Scientist: The target is a transcriptional antiterminator from Pseudomonas: MTYQPLDCGLYDFIEMVCMRHNLLDVEMLDGQRIKARALTTKTSASKEEYLQLESPNLLQEVRLDMISAITVMDEGEGYQRKDFTIGSCAI

The starting nanobody, numbered straight along its chain, is: QVQLQESGGGLVQAGGSLRLSCAVSGISVSIYNMYWYRQAPGKQRELVAIILVNGRIYYADSAKGRFTISRDNTKNTVYLQMDNLKPEDTAVYYCNARRDDDNYWGQGTQVTVSS

Computed backbone of the complex, before any changes:
């Protein structure tokens, strides 16, 4: 699938969860769900962007544009689900 | 009541084309992520194409270059244009609408591609 960059507000959200190392419930467009901590983002040579996720025995990467939603699962965060498939900021 | 009604299936020779339609009532296709799946006999249902609320479109590798998903908000209908059909495309094709906890399925339309 051809990579399509995320809209502006979604990058800020990804950066925040990486800085805070939040525990996430990541919903993928294909229906997979991943529970893991956010580590960092990486950009491939072809300019595809990935979110690096850590669980106890697994380090994995997911392409940012294949994410359908993320819920922050850490206590005290209010369990806010961010939908990646709807319209984002107006600029 | 939400209804998804697929149509446009049938028997077609290899190399031919079909256009599937998913006529939707009870919800607006403009605010749901819309999917096409297919299921061949004895196989698991597999993803074919996605069109998101924000307009992003994705295809399975088996569909790339041959199939085109589109949405007509005026008719509240989603389409799958299938070109250069192959016998391995023989399956029941399903329309699926998703938003938050909502997950609606059509009943499917049979596509049969003869060699």
């Amino acid at each position: 699938m051809t990579y399509q960059p995320l809209d502006c507000g979604l990058y800020d959200f990804i950066e925040m969860v990486c800085m805070r190392h939040n525990l996430l419930d990541v919903e993928m467009l294909d229906g997979q769900r991943i529970k893991a901590r956010a580590l960092t983002t990486k950009t491939s040579a072809s300019k595809e962007e990935y979110l690096q996720l850590e669980s106890p025995n697994l380090l994995q990467e997911v392409r940012l544009d294949m994410i359908s939603a993320i819920t922050v699962m850490d206590e005290g965060e209010g369990y806010q689900r961010k939908d990646f498939t709807i319209g984002s900021c107006a600029i | 009541q939400v209804q998804l009604q697929e149509s446009g299936g049938g028997l077609v020779q290899a190399g031919g084309s079909l256009r599937l339609s998913c006529a939707v009532s009870g919800i607006s296709v403009s605010i749901y992520n819309m999917y096409w799946y297919r299921q061949a006999p004895g196989k698991q249902r597999e993803l074919v194409a996605i069109i998101l609320v924000n307009g992003r479109i994705y295809y399975a590798d088996s569909a790339k270059g041959r199939f085109t998903i589109s949405r007509d908000n005026t008719k509240n209908t989603v389409y799958l244009q299938m070109d250069n059909l192959k016998p391995e495309d023989t399956a029941v094709y399903y329309c699926n609408a998703r938003r938050d906890d909502d997950n609606y399925w059509g009943q499917g339309t049979q596509v049969t591609v003869s060699s």

Colleague: All the structures and binding effects here are computed rather than measured.

Scientist: What happens with binder mutations Y35H in CDR1 and I50G in CDR2?

Colleague: Neither original residue has known contacts, since the starting nanobody has no reliable placement on the target. The variant ranks lower and is also unplaced, so contacts can't explain the drop. The start remains the working design.

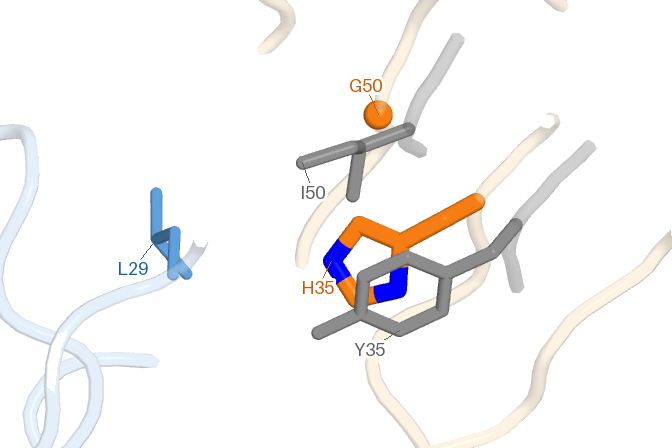
Y35H and I50G with target L29, showing old side chains in gray, new ones in orange and target residues in blue. The close-ups each come from a single predicted structure, whose polar contacts are dashed; the description keeps to bonds found in a majority of the models.

Scientist: And V53P with R56K, both in CDR2?

Colleague: Again the old contacts are unknown. The modelled interaction gets much stronger, and this becomes the working design. Binder P53 rests against target T85, while K56 forms a salt bridge with target D7 and hydrogen-bonds to the backbone of P5. Proline may stiffen the loop, and lysine may fit better than arginine, but their shares can't be separated.

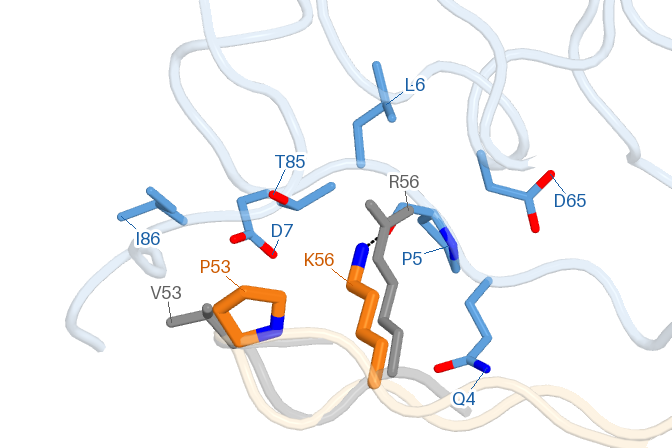
V53P and R56K with target Q4, P5, D7, T85 and I86.

Scientist: What about Y58A with R98S, in CDR3?

Colleague: Binder Y58 lies against target M1, Q4, D65 and M66 and hydrogen-bonds to D65; R98 bonds to the target's D30 backbone. The design scores far below the working one, with no dependable binding mode. Losing such a well-connected ring is a plausible cause, though serine could contribute.

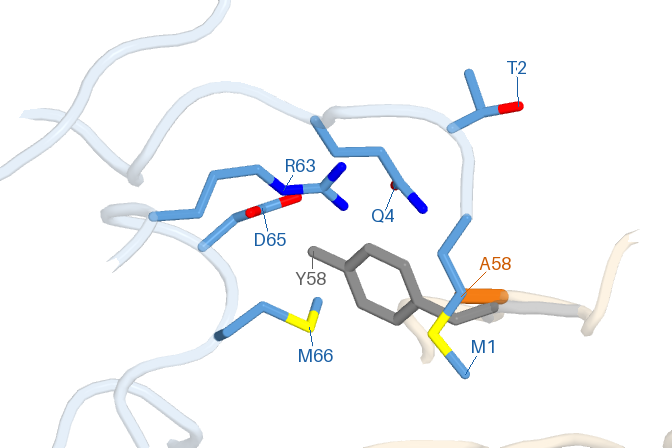
Y58A overlaid on the earlier pose, with target M1, Q4, D65 and M66.

Scientist: Suppose we make N33H in CDR1 and Y59K in CDR2.

Colleague: Binder N33 hydrogen-bonds to target S68 and T85, whereas Y59 only grazes target M1. The pair is predicted to diminish binding sharply, leaving the nanobody's position uncertain. Histidine may be unable to reproduce the small amide's bonding geometry, although Y59K isn't cleared.

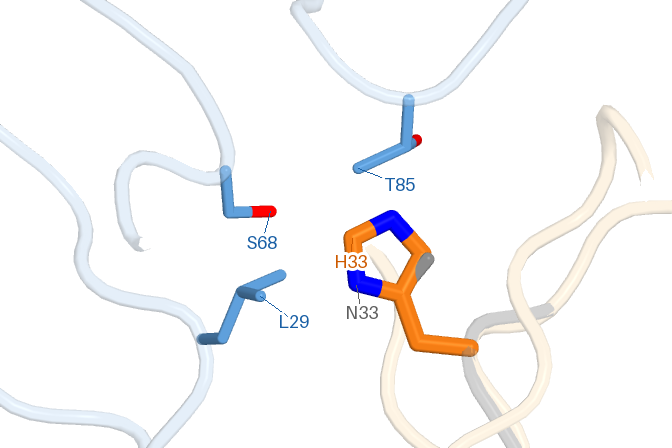
N33H overlaid on the earlier pose, with target L29, S68 and T85.

Scientist: How do Y35G and P53Y fare?

Colleague: Binder Y35 touches target L29 and hydrogen-bonds to its backbone, and P53 meets target T85. This ranks far lower, and no convincing complex emerges. Glycine could leave a gap beside L29, while tyrosine gives up proline's rigidity and may crowd T85.

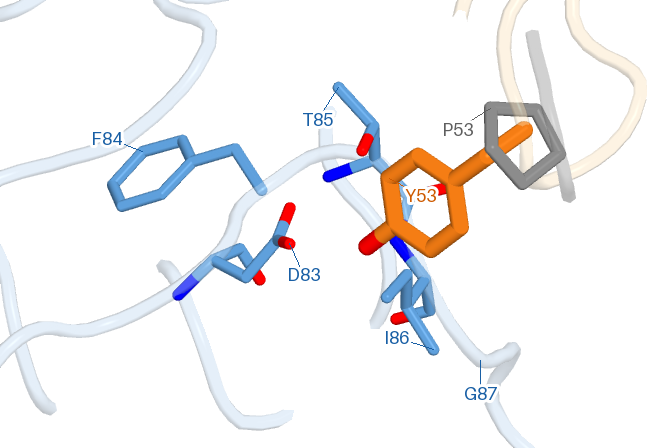
P53Y overlaid on the earlier pose, with target F84, T85 and I86.

Scientist: What do N33F and R98W do?

Colleague: They replace the binder side chains that hydrogen-bond to target S68 and T85 and to the D30 backbone, respectively. They are predicted to destabilize the complex severely, and its arrangement becomes unclear. Phenylalanine can't make asparagine's bonds, and both rings may be awkward to accommodate.

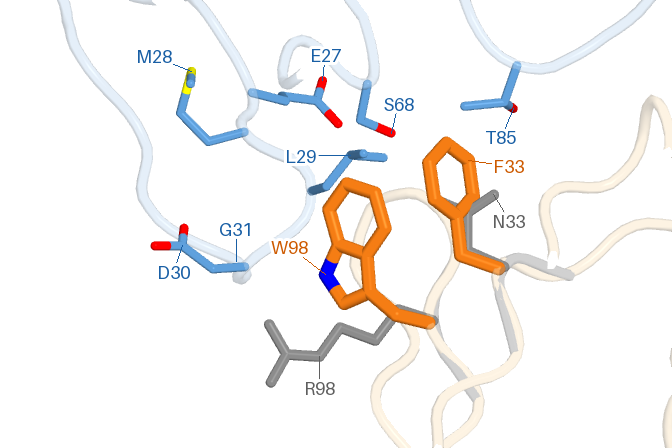
N33F and R98W overlaid on the earlier pose, with target L29, D30, S68 and T85.

Scientist: Take N54R with Y59F, in CDR2.

Colleague: Binder N54 nestles against target T85 and I86, hydrogen-bonding to the T85 backbone, partly through its own backbone. Y59 just brushes target M1. The modelled interaction gets much weaker, with no trustworthy placement. A long arginine probably disturbs that close fit, but the lost tyrosine hydroxyl could matter too.

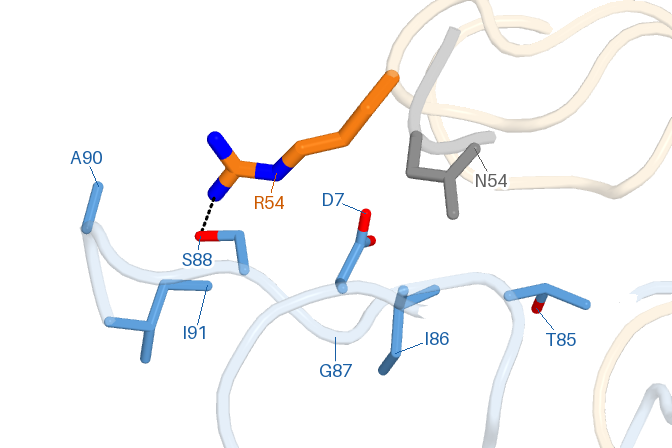
N54R with target D7, T85, I86 and G87.

Scientist: And P53S with Y59M?

Colleague: Binder P53 sits on target T85, and Y59 is at the edge of target M1. The result scores far below the working design. S53 hydrogen-bonds to the T85 backbone and M59 still skims M1, but binder N33 loses its bond to target S68. A more flexible loop may cost more than the new bond repays.

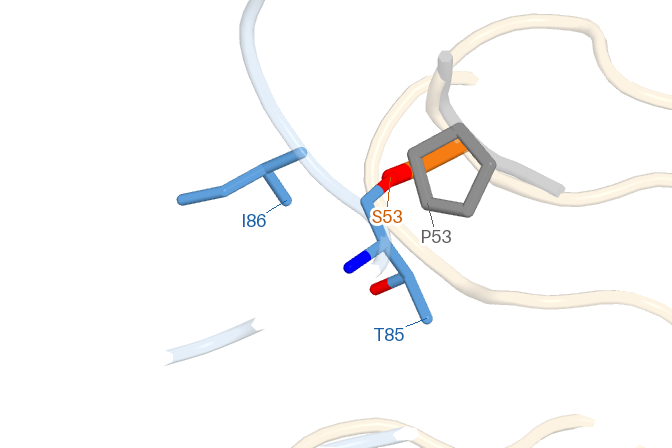
P53S with target T85 and I86.

Scientist: What comes of I57K in CDR2 and D100G in CDR3?

Colleague: Binder I57 bonds through its backbone to target Q4, and D100 forms a salt bridge with target R81. The pair is predicted to boost binding and joins the working design. K57 keeps the backbone bond, while G100 only lightly meets target E27, R33 and R81. Contacts don't explain a gain despite a lost salt bridge. Perhaps glycine relaxes the loop or removes repulsion from E27, or lysine suits this acidic target.

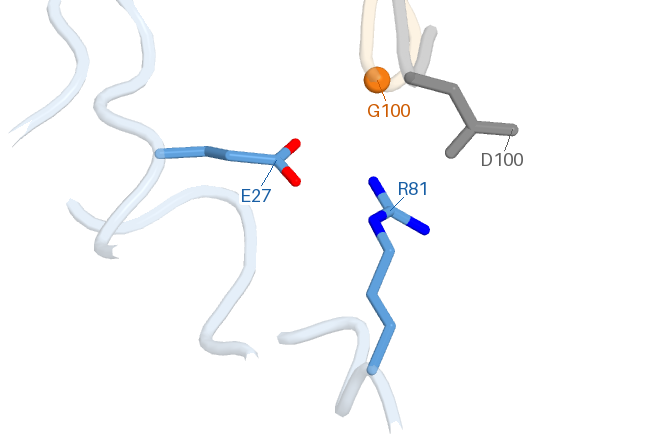
D100G with target E27 and R81.

Scientist: What about I31N and Y35I, both in CDR1?

Colleague: Binder I31 has no lasting target contact; Y35 leans on target L29 and bonds to its backbone. The ranking is essentially unchanged, so the working design stays. N31 remains uninvolved, and I35 hardly reaches L29. Binder I50 shifts from target M1 to L29, Y58 also meets L29, and R98 settles against target G31. These contacts may offset the missing tyrosine.

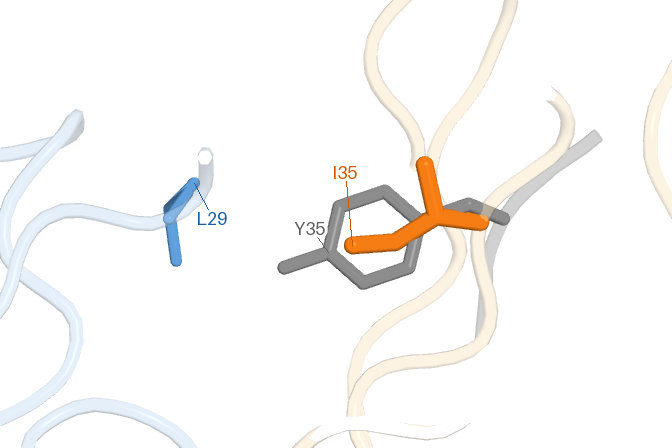
Y35I with target L29.

Scientist: Now R98P with D101S, both in CDR3?

Colleague: In the working design, binder R98 only skirts target L29, D30 and G31, while D101 makes a salt bridge with target R33. This design ranks far lower and can't be placed reliably. Removing the charge pair is a likely cost, though proline might also reshape the loop.

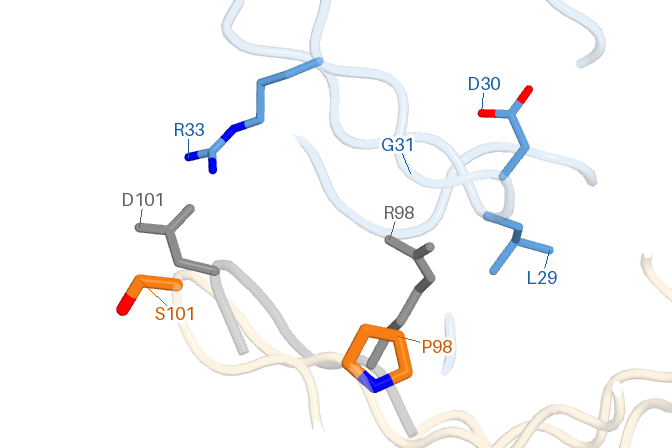
R98P and D101S with target L29, D30, G31 and R33.

Scientist: How about I50M and R98H?

Colleague: Binder I50 contacts target M1, and R98 lies loosely along target L29 to G31. The modelled interaction gets weaker. M50 reaches both M1 and L29, but binder Y35 no longer rests on L29, and H98 only grazes G31. Methionine may displace the tyrosine instead of adding support.

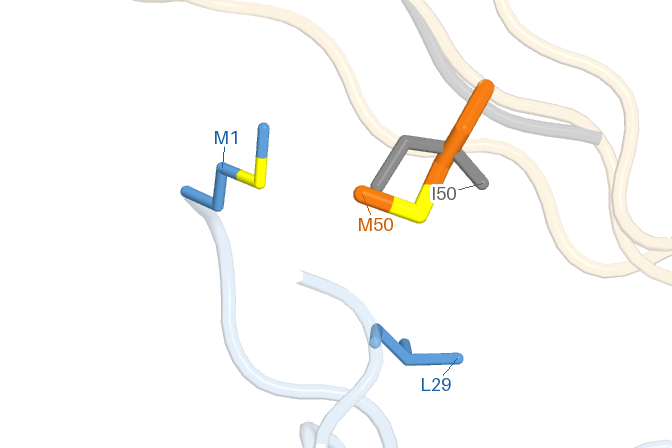
I50M with target M1 and L29.

Scientist: What happens with L52I in CDR2 and G100H?

Colleague: Binder L52 lies against target L29 and T85, and G100 is just within reach of target E27, R33 and R81. The variant scores below the working design. I52 keeps the same partners, and H100 hydrogen-bonds to E27 and R81, yet binder Y58 loses target M66. Exposed hydrogen bonds compete with water, so they may not compensate for looser hydrophobic packing.

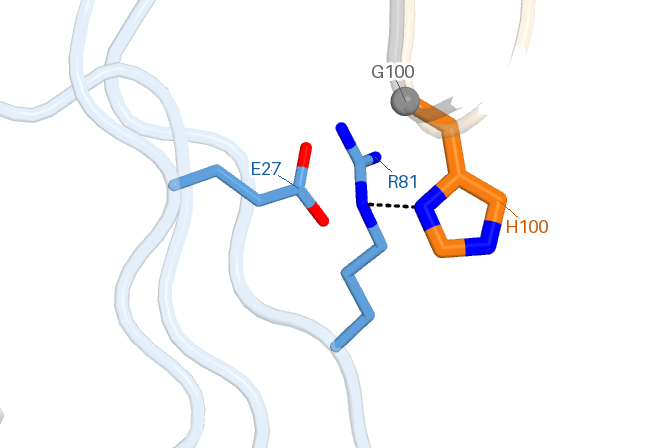
G100H with target E27 and R81.

Scientist: And Y59F with R99F, in CDR3?

Colleague: Binder Y59 has only its faint contact with target M1, and R99 has no consistent partner. The pair is predicted to diminish binding greatly, leaving no clear pose. The old contacts don't account for that. Y59F appears in an earlier large drop too, so the hydroxyl may support the nanobody itself, but it is never tested alone.

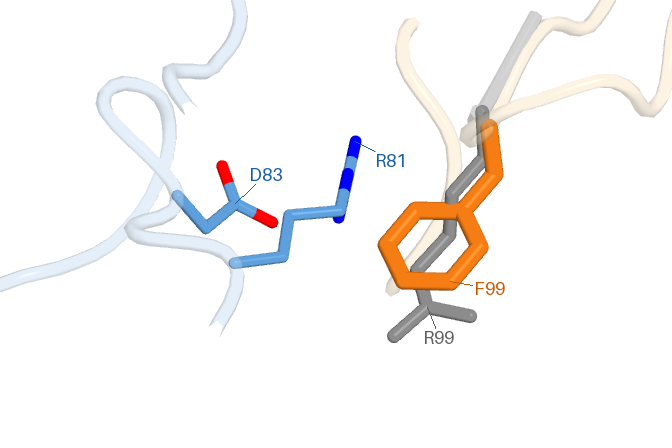
R99F with target R81 and D83.

Scientist: What do P53S and Y58K give?

Colleague: Binder P53 now touches target T85 and I86; Y58 covers target M1, Q4, D65 and M66, bonding to D65. The design ranks far lower. K58 makes a salt bridge with D65, hydrogen-bonds to Q4 and the D65 backbone, and touches M1 and L29, but not M66. As before, S53 bonds to the T85 backbone while binder N33 loses target S68. That repetition implicates serine, and lysine may be a poor substitute for a broad ring.

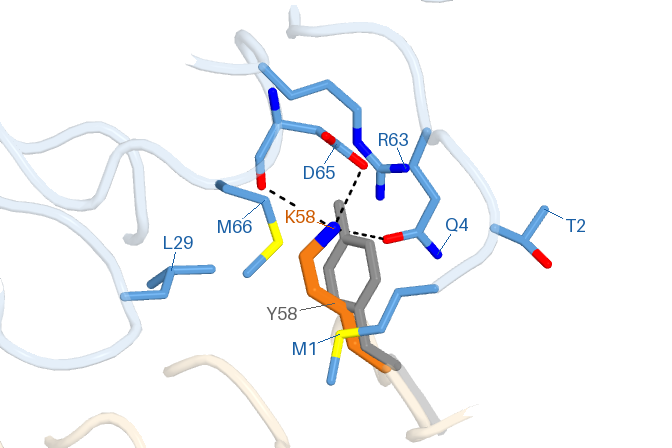
Y58K with target M1, Q4, L29, D65 and M66.

Scientist: Consider K56I with R98Y.

Colleague: Binder K56 lies along target Q4, bonds to the P5 backbone and pairs with D7, while R98 sits lightly by target L29 to G31. These mutations are predicted to destabilize the complex greatly, with no credible arrangement left. Isoleucine offers neither lysine's charge nor its hydrogen bond, which probably hurts, and tyrosine may also fit poorly.

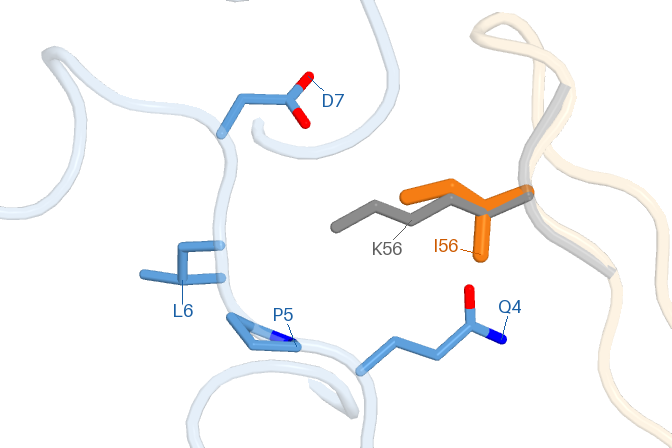
K56I overlaid on the earlier pose, with target Q4, P5, L6 and D7.

Scientist: What about Y35I together with R98P?

Colleague: Binder Y35 still touches target L29 and bonds to its backbone, and R98 makes only glancing contacts there and at D30 and G31. The modelled interaction gets stronger, making this the working design. I35 rests on D30, and P98 on D30 and G31. Binder N33 now bonds to the L29 backbone, while I50 and Y58 close against L29. The smaller side chains may let this target loop sit deeper. Neither mutation helped in its earlier pairing, so they may cooperate, or their earlier partners may have masked a benefit.

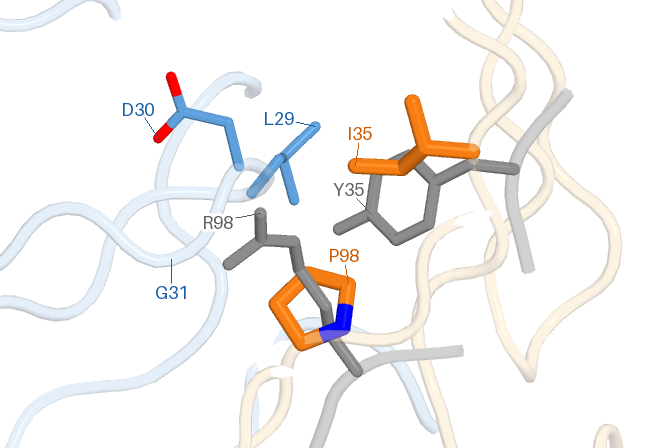
Y35I and R98P with target L29, D30 and G31.

Scientist: And P53V with D101S?

Colleague: Binder P53 contacts target T85, and D101 pairs with target R33. This scores far below the working design. V53 moves onto target I86, and S101 scarcely reaches R33. Binder N33 gains contact with T85 but loses its bond to the L29 backbone, while I35 leaves target D30 and Y58 leaves L29. Losing both the proline and the salt bridge seems to loosen the wider interface, though the blame can't be divided.

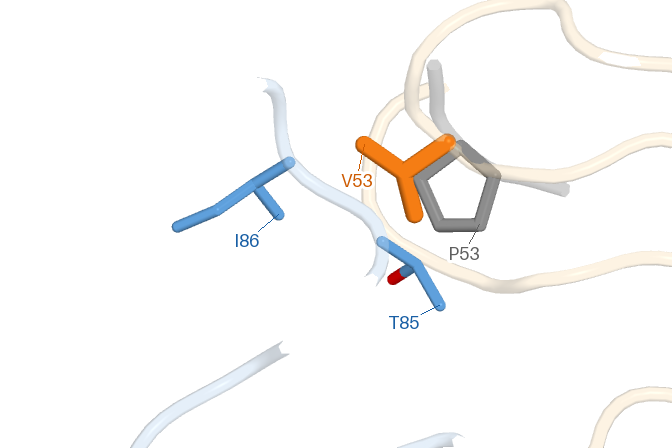
P53V with target T85 and I86.

Scientist: Which design is best overall?

Colleague: The one carrying Y35I, V53P, R56K, I57K, R98P and D100G. It ranks far higher than the start and has a confidently predicted interface: QVQLQESGGGLVQAGGSLRLSCAVSGISVSIYNMIWYRQAPGKQRELVAIILPNGKKYYADSAKGRFTISRDNTKNTVYLQMDNLKPEDTAVYYCNAPRGDDNYWGQGTQVTVSS

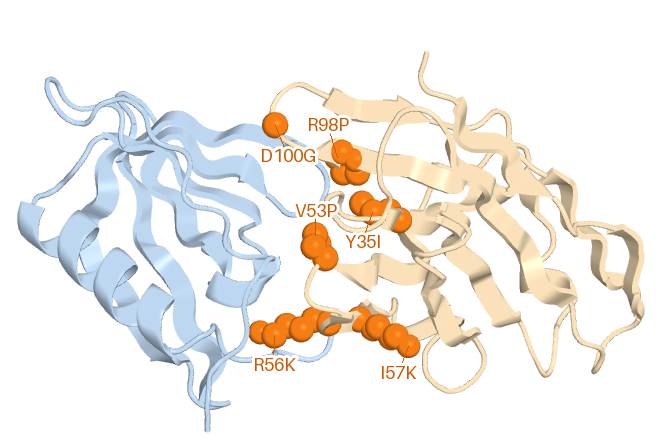
The final complex, with the target pale blue, the binder pale orange and side chains that differ from the start as orange spheres.

Scientist: So what does this target want from a binder?

Colleague: The predictions favor an interface carried largely by CDR2. That means rigid P53 and compact, polar N54 against target T85 and I86, lysine at 56 by the target's P5 backbone, and aromatic Y58 across target M1, Q4, D65 and M66. Binder position 57 bonds to target Q4 through its backbone.

Around the target's L29 to G31 loop, they favor hydrophobic I50, L52 and Y58 beside L29, with modestly sized I35 and P98 by D30. The binder's small amide at N33 links the L29 backbone to target S68. In CDR3, flexible G100 bonds through its backbone to target E27 and R33, and acidic D101 pairs with R33.

Because mutations come in pairs, the warnings are inferences. The predictions argue against rings at binder 33, aromatics at 98, replacing P53, Y58 or Y59, enlarging N54, and removing the charge at 56 or 101. They also discourage trading a snug fit for extra hydrogen bonds.